User: The target is a DUF2493 domain-containing protein from Bacillota, possibly just one domain of it.

Target sequence: MQVVIVGSRDSRELTVDDLIQMIPLNCTRLISGGAEGVDQLARQAAETLGIPLTEYLPDYETYGRRAPLVRNSQIIAEADLVLAFWDMSSHGTAHTITECIRRRIPVKVIDLKQLHS

Starting nanobody (VHH): DVQLVESGGGLVQPGGSLRLSCAASESIAGIDALAWYRQGPGEQRELVAVIADDRNTMYADSVKGRFTISRDNAKNMVYLLMSNLRPEDTAVYYCNRLSGGPWGQGTQVTVSS

Where is the site?

Expert: It covers a helical face bearing target H91, A94, I97, T98, I101 and R102, strand residues W86, V107, K108 and V109, and loop residues including M88, R104 and Q114. Numbering runs sequentially along each chain, with no antibody scheme. All structures and binding effects here are computed predictions rather than laboratory measurements. Each round changes the template, meaning the best design so far.

User: Binder V50, in CDR2, rests against target I101. Would V50L hurt binding?

Expert: Yes, it's predicted to hurt, and the variant has no reliable placement on the target. Leucine is still hydrophobic but reaches farther, so the space beside I101 may be too tight.

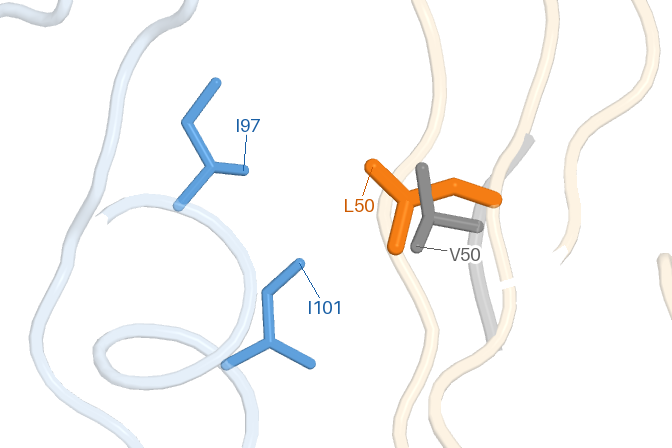
V50L near target I97 and I101, with the old side chain gray, the new one orange and target residues blue, as in every close-up. The close-ups each come from a single predicted structure, whose polar contacts are dashed; the text counts only contacts that most of the models share.

User: Binder A33, in CDR1, sits against target T98. Tag A33H as better, worse or tie.

Expert: Worse, by a large predicted margin, and its binding position is uncertain. A methyl group fits close to the helix, where an imidazole ring probably cannot.

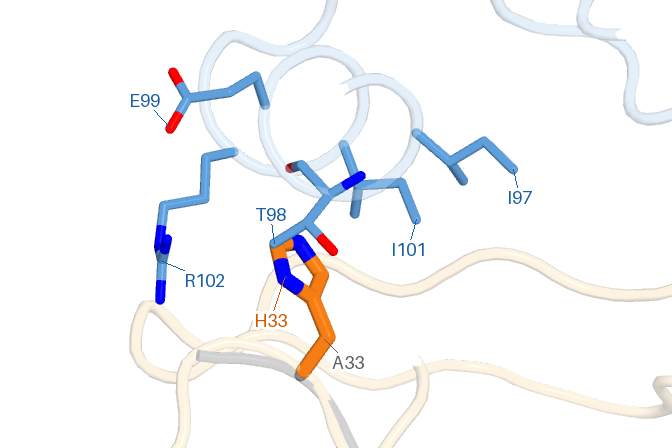
A33H overlaid on the template's pose, near target T98, I101 and R102.

User: Binder A52, in CDR2, only grazes target I101 and R102. Is A52Y an upgrade or a downgrade?

Expert: A large predicted downgrade, with no dependable complex. Light contact need not mean spare room, and tyrosine likely crowds the helix.

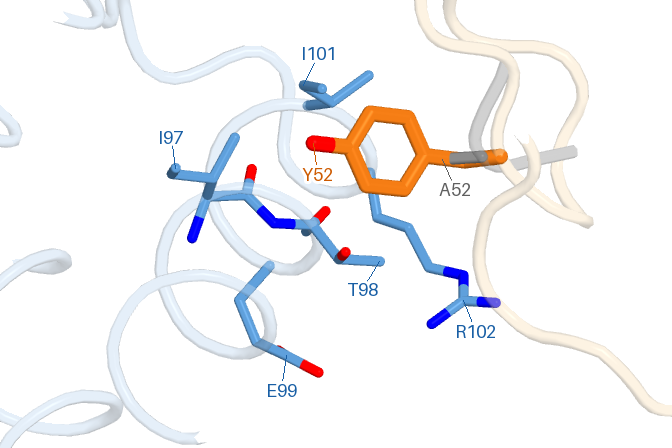
A52Y overlaid on the template's pose, near target T98, I101 and R102.

User: Binder L98, in CDR3, nestles against target W86, A94 and I97. Does L98N make the binder stick better?

Expert: No, predicted binding gets much worse, and no clear arrangement emerges. Asparagine is near leucine in size, but its amide likely gives up hydrogen bonds to water for little return on this nonpolar patch.

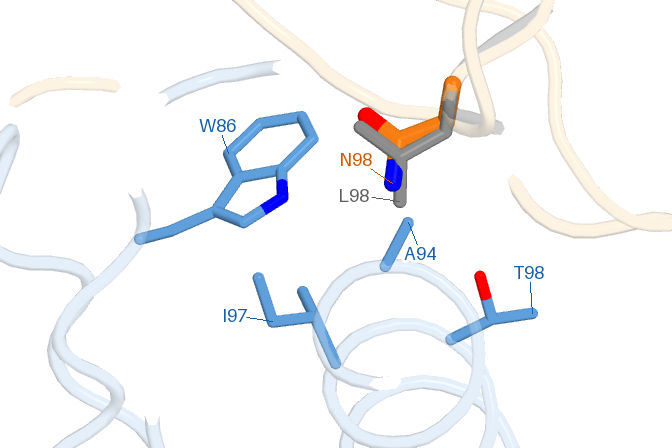
L98N overlaid on the template's pose, near target W86, A94 and I97.

User: Would L98V, at that same patch, hurt binding?

Expert: Yes, it's expected to hurt, and the placement is unreliable. Valine is nonpolar but shorter and branched nearer the backbone, which suggests that leucine's reach and shape matter too.

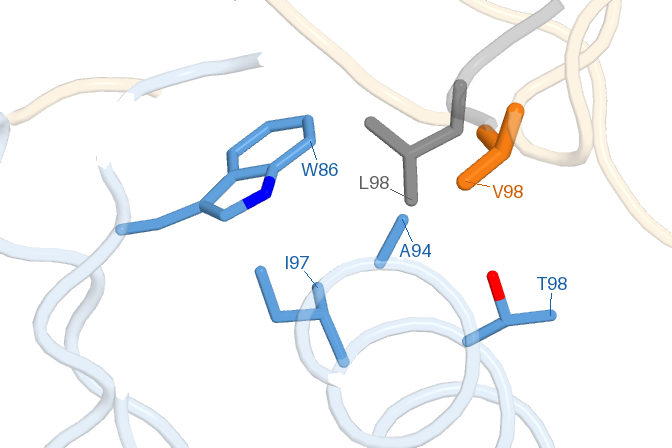
L98V with target W86, A94, I97 and T98.

User: Binder M58, in CDR2, lies across target I101 and V109. Better, worse or tie for M58T?

Expert: Much worse in the prediction, with no settled binding position. Methionine's long, flexible chain can bridge helix and strand, while threonine is probably too short and polar.

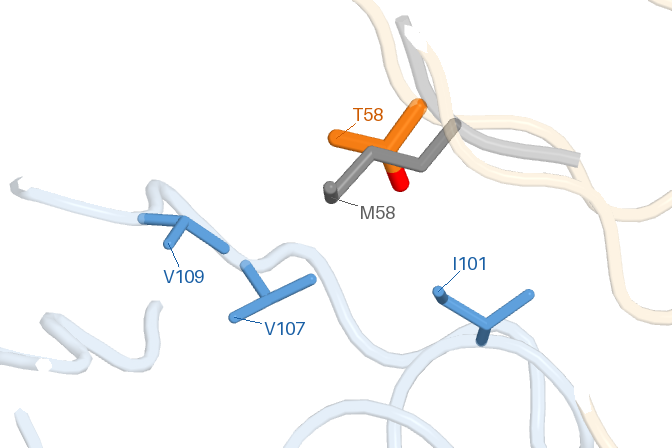
M58T with target I101, V107 and V109.

User: Back to binder L98 and its contacts with target W86, A94 and I97. Is L98E an upgrade or a downgrade?

Expert: A steep predicted downgrade, without a trustworthy complex. Glutamate has length, but burying its charge against hydrophobic side chains is likely costly.

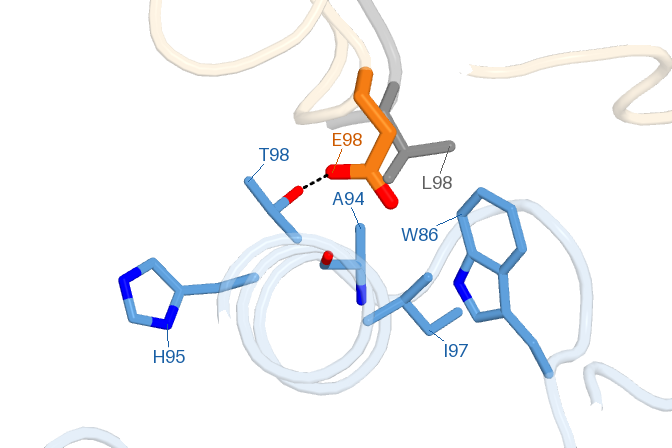
L98E with target W86, A94, H95 and I97.

User: Binder D32, in CDR1, leans on target R102, forming a salt bridge and a backbone hydrogen bond. Does D32G improve binding?

Expert: No, predicted binding stays roughly where it was, so the template keeps D32. Glycine only brushes target T98 and R102. However, binder D54 now meets R102, and binder N56 hydrogen-bonds to the backbone of target I101, which may offset the loss.

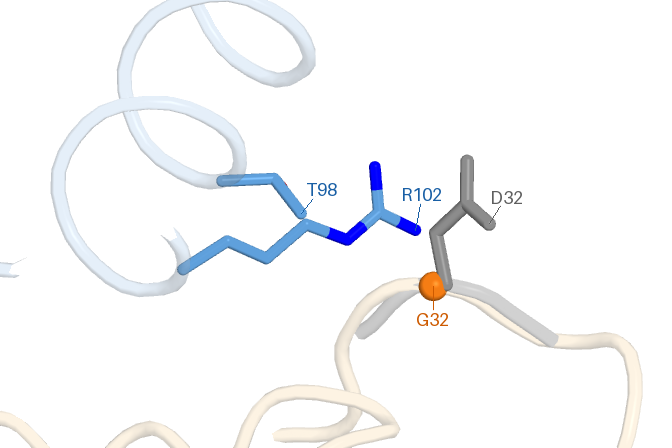
D32G with target T98 and R102.

User: Would A52F hurt, at the binder alanine that skims target I101 and R102?

Expert: Yes, it's predicted to hurt badly, leaving the placement uncertain. Phenylalanine lacks tyrosine's hydroxyl yet fares similarly, pointing to the ring's bulk as the problem.

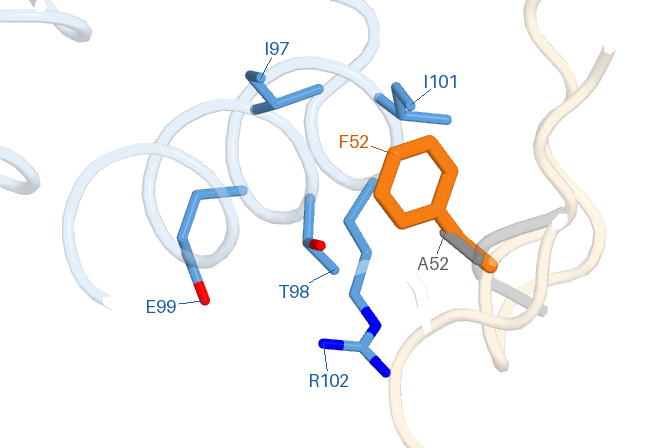
A52F overlaid on the template's pose, near target T98, I101 and R102.

User: How would you tag L98D, replacing the binder leucine against target W86, A94 and I97?

Expert: Worse, as modelled, with no reliable complex. Aspartate is short and charged, so it presumably cannot cover the patch as leucine does. The contacts don't explain why it suffers less than asparagine or glutamate.

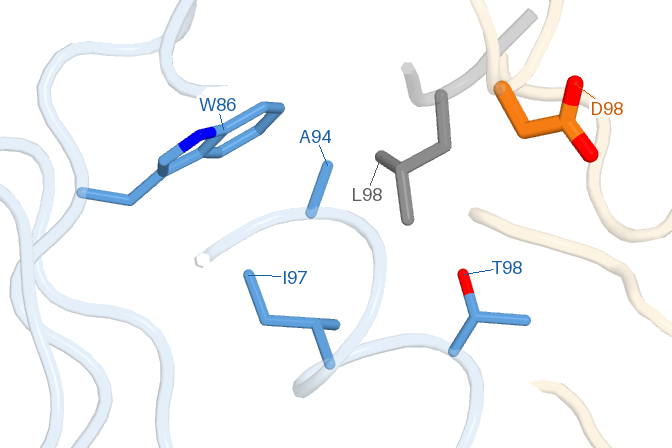
L98D overlaid on the template's pose, near target W86, A94 and I97.

User: Binder N56, in CDR2, touches target I101 and R102 and hydrogen-bonds to R104. Upgrade or downgrade for N56G?

Expert: A large predicted upgrade, and N56G enters the template. Glycine itself hardly reaches I101, but binder D54 settles against target R102, binder M58 gains target V107, and binder framework residue D61 forms a salt bridge with target K108. Removing the side chain, or allowing backbone angles that glycine adopts easily, may let the loop and its neighbors seat more closely.

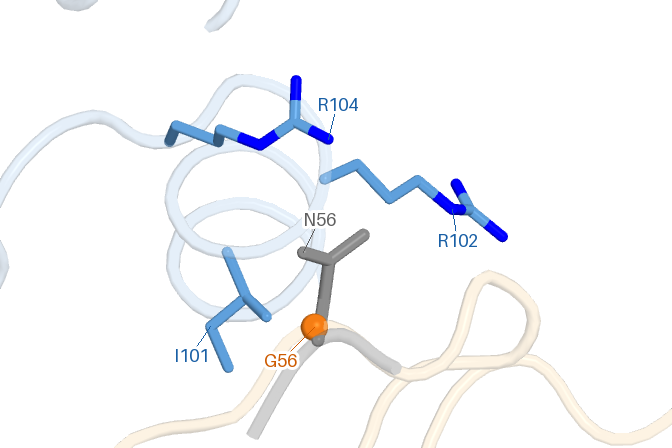
N56G with target I101, R102 and R104.

User: In this template, CDR2 residue D54 rests on target R102. Does D54W make the binder stick better?

Expert: No, computed binding is far worse, and the binder's position becomes doubtful. Tryptophan can stack on arginine, but here the indole probably needs more room than the loop allows.

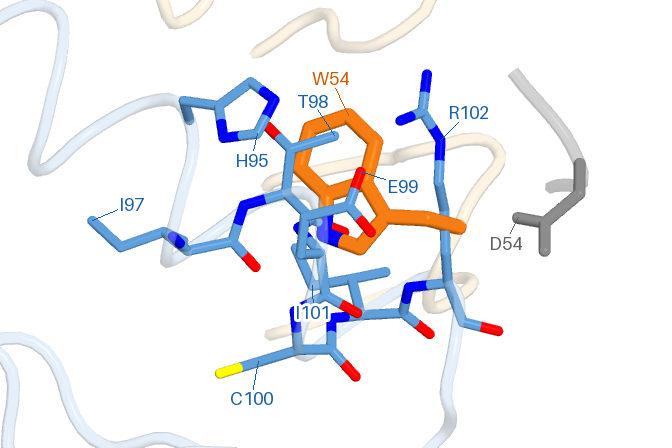
D54W overlaid on the template's pose, near target T98, I101 and R102.

User: Binder T57, in CDR2, makes only glancing contact with target I101. Would T57I hurt?

Expert: Yes, it's predicted to hurt. Isoleucine still only grazes I101, while binder A52 loses the close contact it has with I101 in the template. The extra hydrophobic surface seems to buy nothing and may shift the loop.

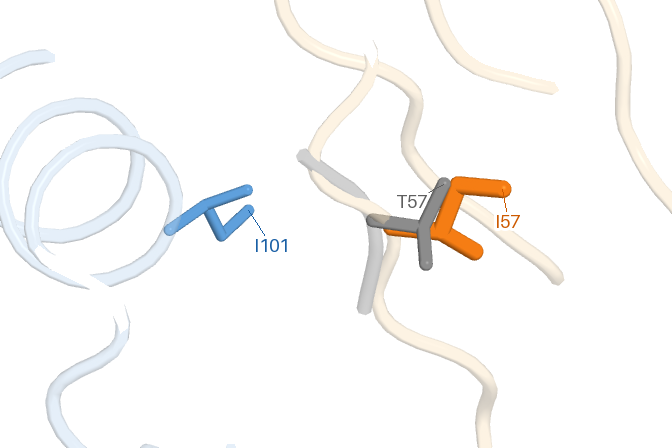
T57I with target I101.

User: Again take binder D54, against target R102. Is D54N better, worse or a tie?

Expert: Better in the prediction, so it joins N56G in the template. Asparagine keeps the contact and adds a hydrogen bond to R102's backbone, while binder framework residue Q44 closes against target Q114. Unlike aspartate's carboxylate, the similarly sized amide can donate to a backbone carbonyl, which plausibly outweighs losing a negative charge near arginine.

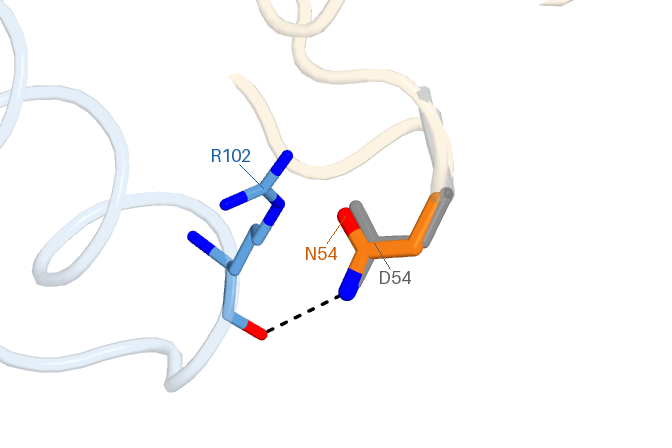
D54N with target R102.

User: Binder V50 still sits against target I101. Is V50P an upgrade or a downgrade?

Expert: A predicted upgrade, and the template takes it too. Proline keeps the I101 contact, and binder A52 now presses against target R102. The compact ring may provide nonpolar contact without leucine's reach, and its constrained backbone may help position CDR2.

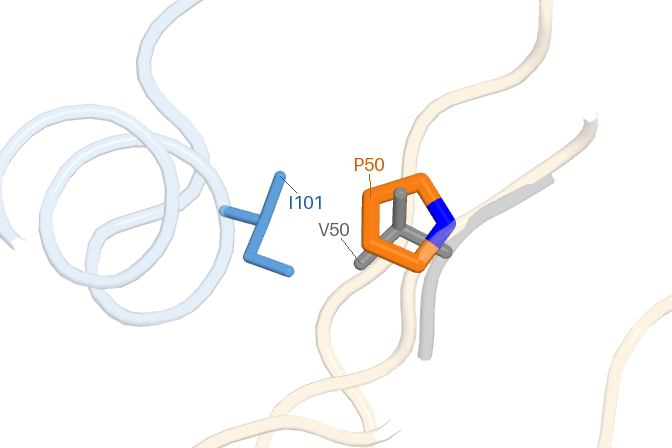
V50P with target I101.

User: Binder M58 now spans target I101, V107 and V109. Does M58W improve binding?

Expert: No, it's predicted to make binding much worse. Tryptophan keeps those contacts and even hydrogen-bonds to V107's backbone. But binder framework residue L47 loses its contact with target V109, and the salt bridge from binder D61 to target K108 disappears. The rigid ring likely props the framework away from the strand, so a local gain costs more elsewhere.

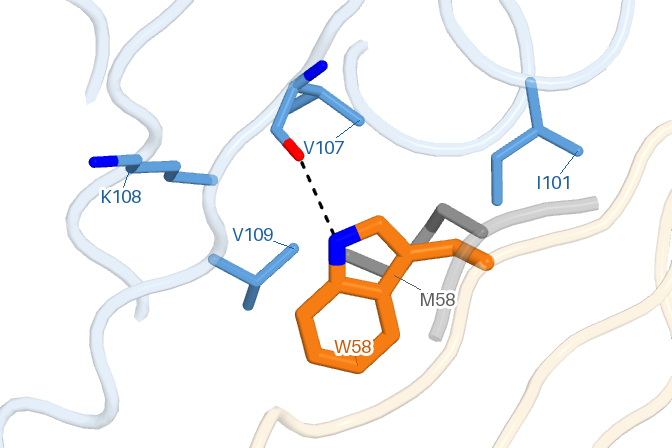
M58W with target I101, V107, K108 and V109.

User: Binder N54 lies against target R102, hydrogen-bonds to its backbone, and uses its own backbone to bond with target R104. Would N54H hurt?

Expert: Yes, a large loss is predicted, with no dependable placement. Histidine can donate hydrogen bonds too, but its ring is larger and holds the donor differently. Together with tryptophan, it suggests this position wants a small side chain.

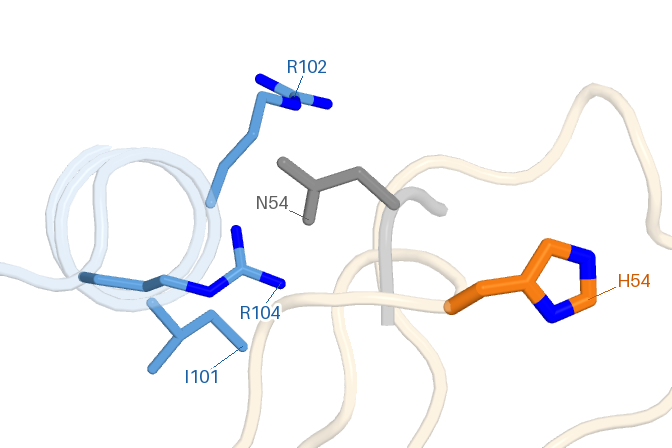
N54H overlaid on the template's pose, near target I101, R102 and R104.

User: Binder D53, in CDR2, forms a salt bridge with target R102. Which tag does D53S get?

Expert: Tie, as computed, and D53 stays. Serine makes no lasting target contact, so the bridge apparently adds little, perhaps because water competes for it or because binder D32 also pairs with R102.

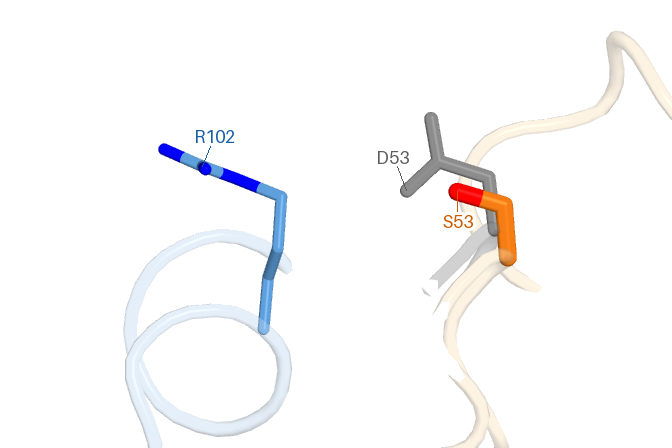
D53S with target R102.

User: Binder R55, in CDR2, just brushes target R104. Upgrade or downgrade for R55G?

Expert: Neither; it's a predicted sideways move, and R55 stays. Glycine also only skims R104. Removing a positive charge near another could relieve repulsion, but these arginines probably interact too little to matter.

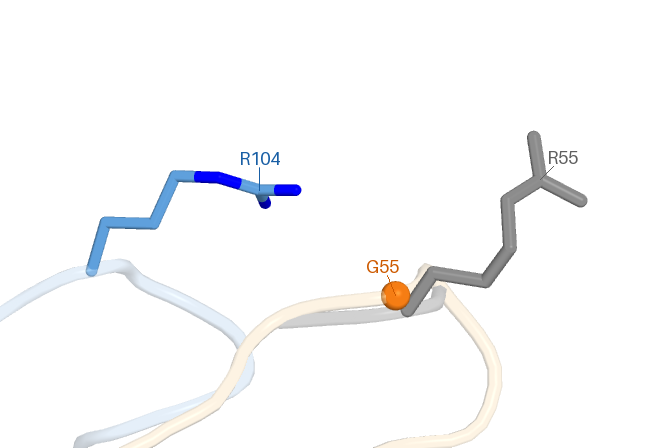
R55G with target R104.

User: Which design comes out best overall?

Expert: The one carrying V50P, D54N and N56G, all in CDR2. It is predicted to bind far better than the start, and its modelled interface is confident.

Final sequence: DVQLVESGGGLVQPGGSLRLSCAASESIAGIDALAWYRQGPGEQRELVAPIADNRGTMYADSVKGRFTISRDNAKNMVYLLMSNLRPEDTAVYYCNRLSGGPWGQGTQVTVSS

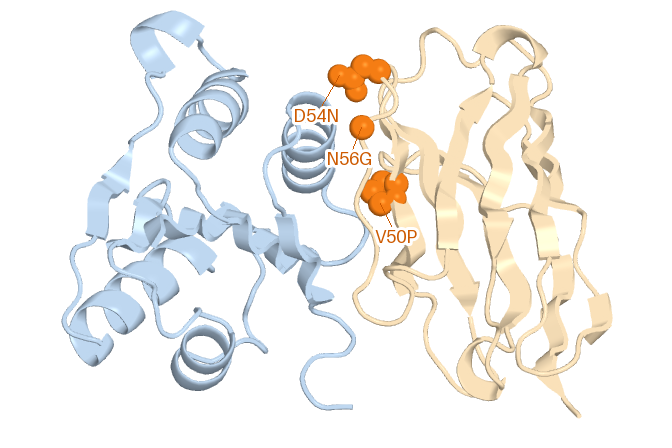
The whole final complex, with the target pale blue, the binder pale orange and side chains that differ from the start as orange spheres.

User: What does this target want from a binder?

Expert: The predictions favor closely fitted nonpolar contacts: leucine at binder 98 against target W86 and I97, flexible methionine at 58 across target I101, V107 and V109, and compact proline at 50 against I101. Binder 33 and 52 do best as alanine, close against the helix.

In the CDR2 loop, they favor glycine at 56 and asparagine at 54, where a small amide can bond to target R102's backbone. The binder's framework extends the interface, with Y37 on target M88, Q44 on Q114, L47 on V109 and D61 paired with K108, though none of these is tested directly. The salt bridges from binder D32 and D53 to R102 each look dispensable when removed alone, as does the side chain of binder R55.

The changes to avoid, by these predictions, are aromatic rings at binder 33, 52, 54 or 58, leucine at 50, isoleucine at 57, and shorter or polar replacements at 58 and 98. Above all, the modelled site favors side chains that let the whole binder sit close, even at the price of an individual hydrogen bond.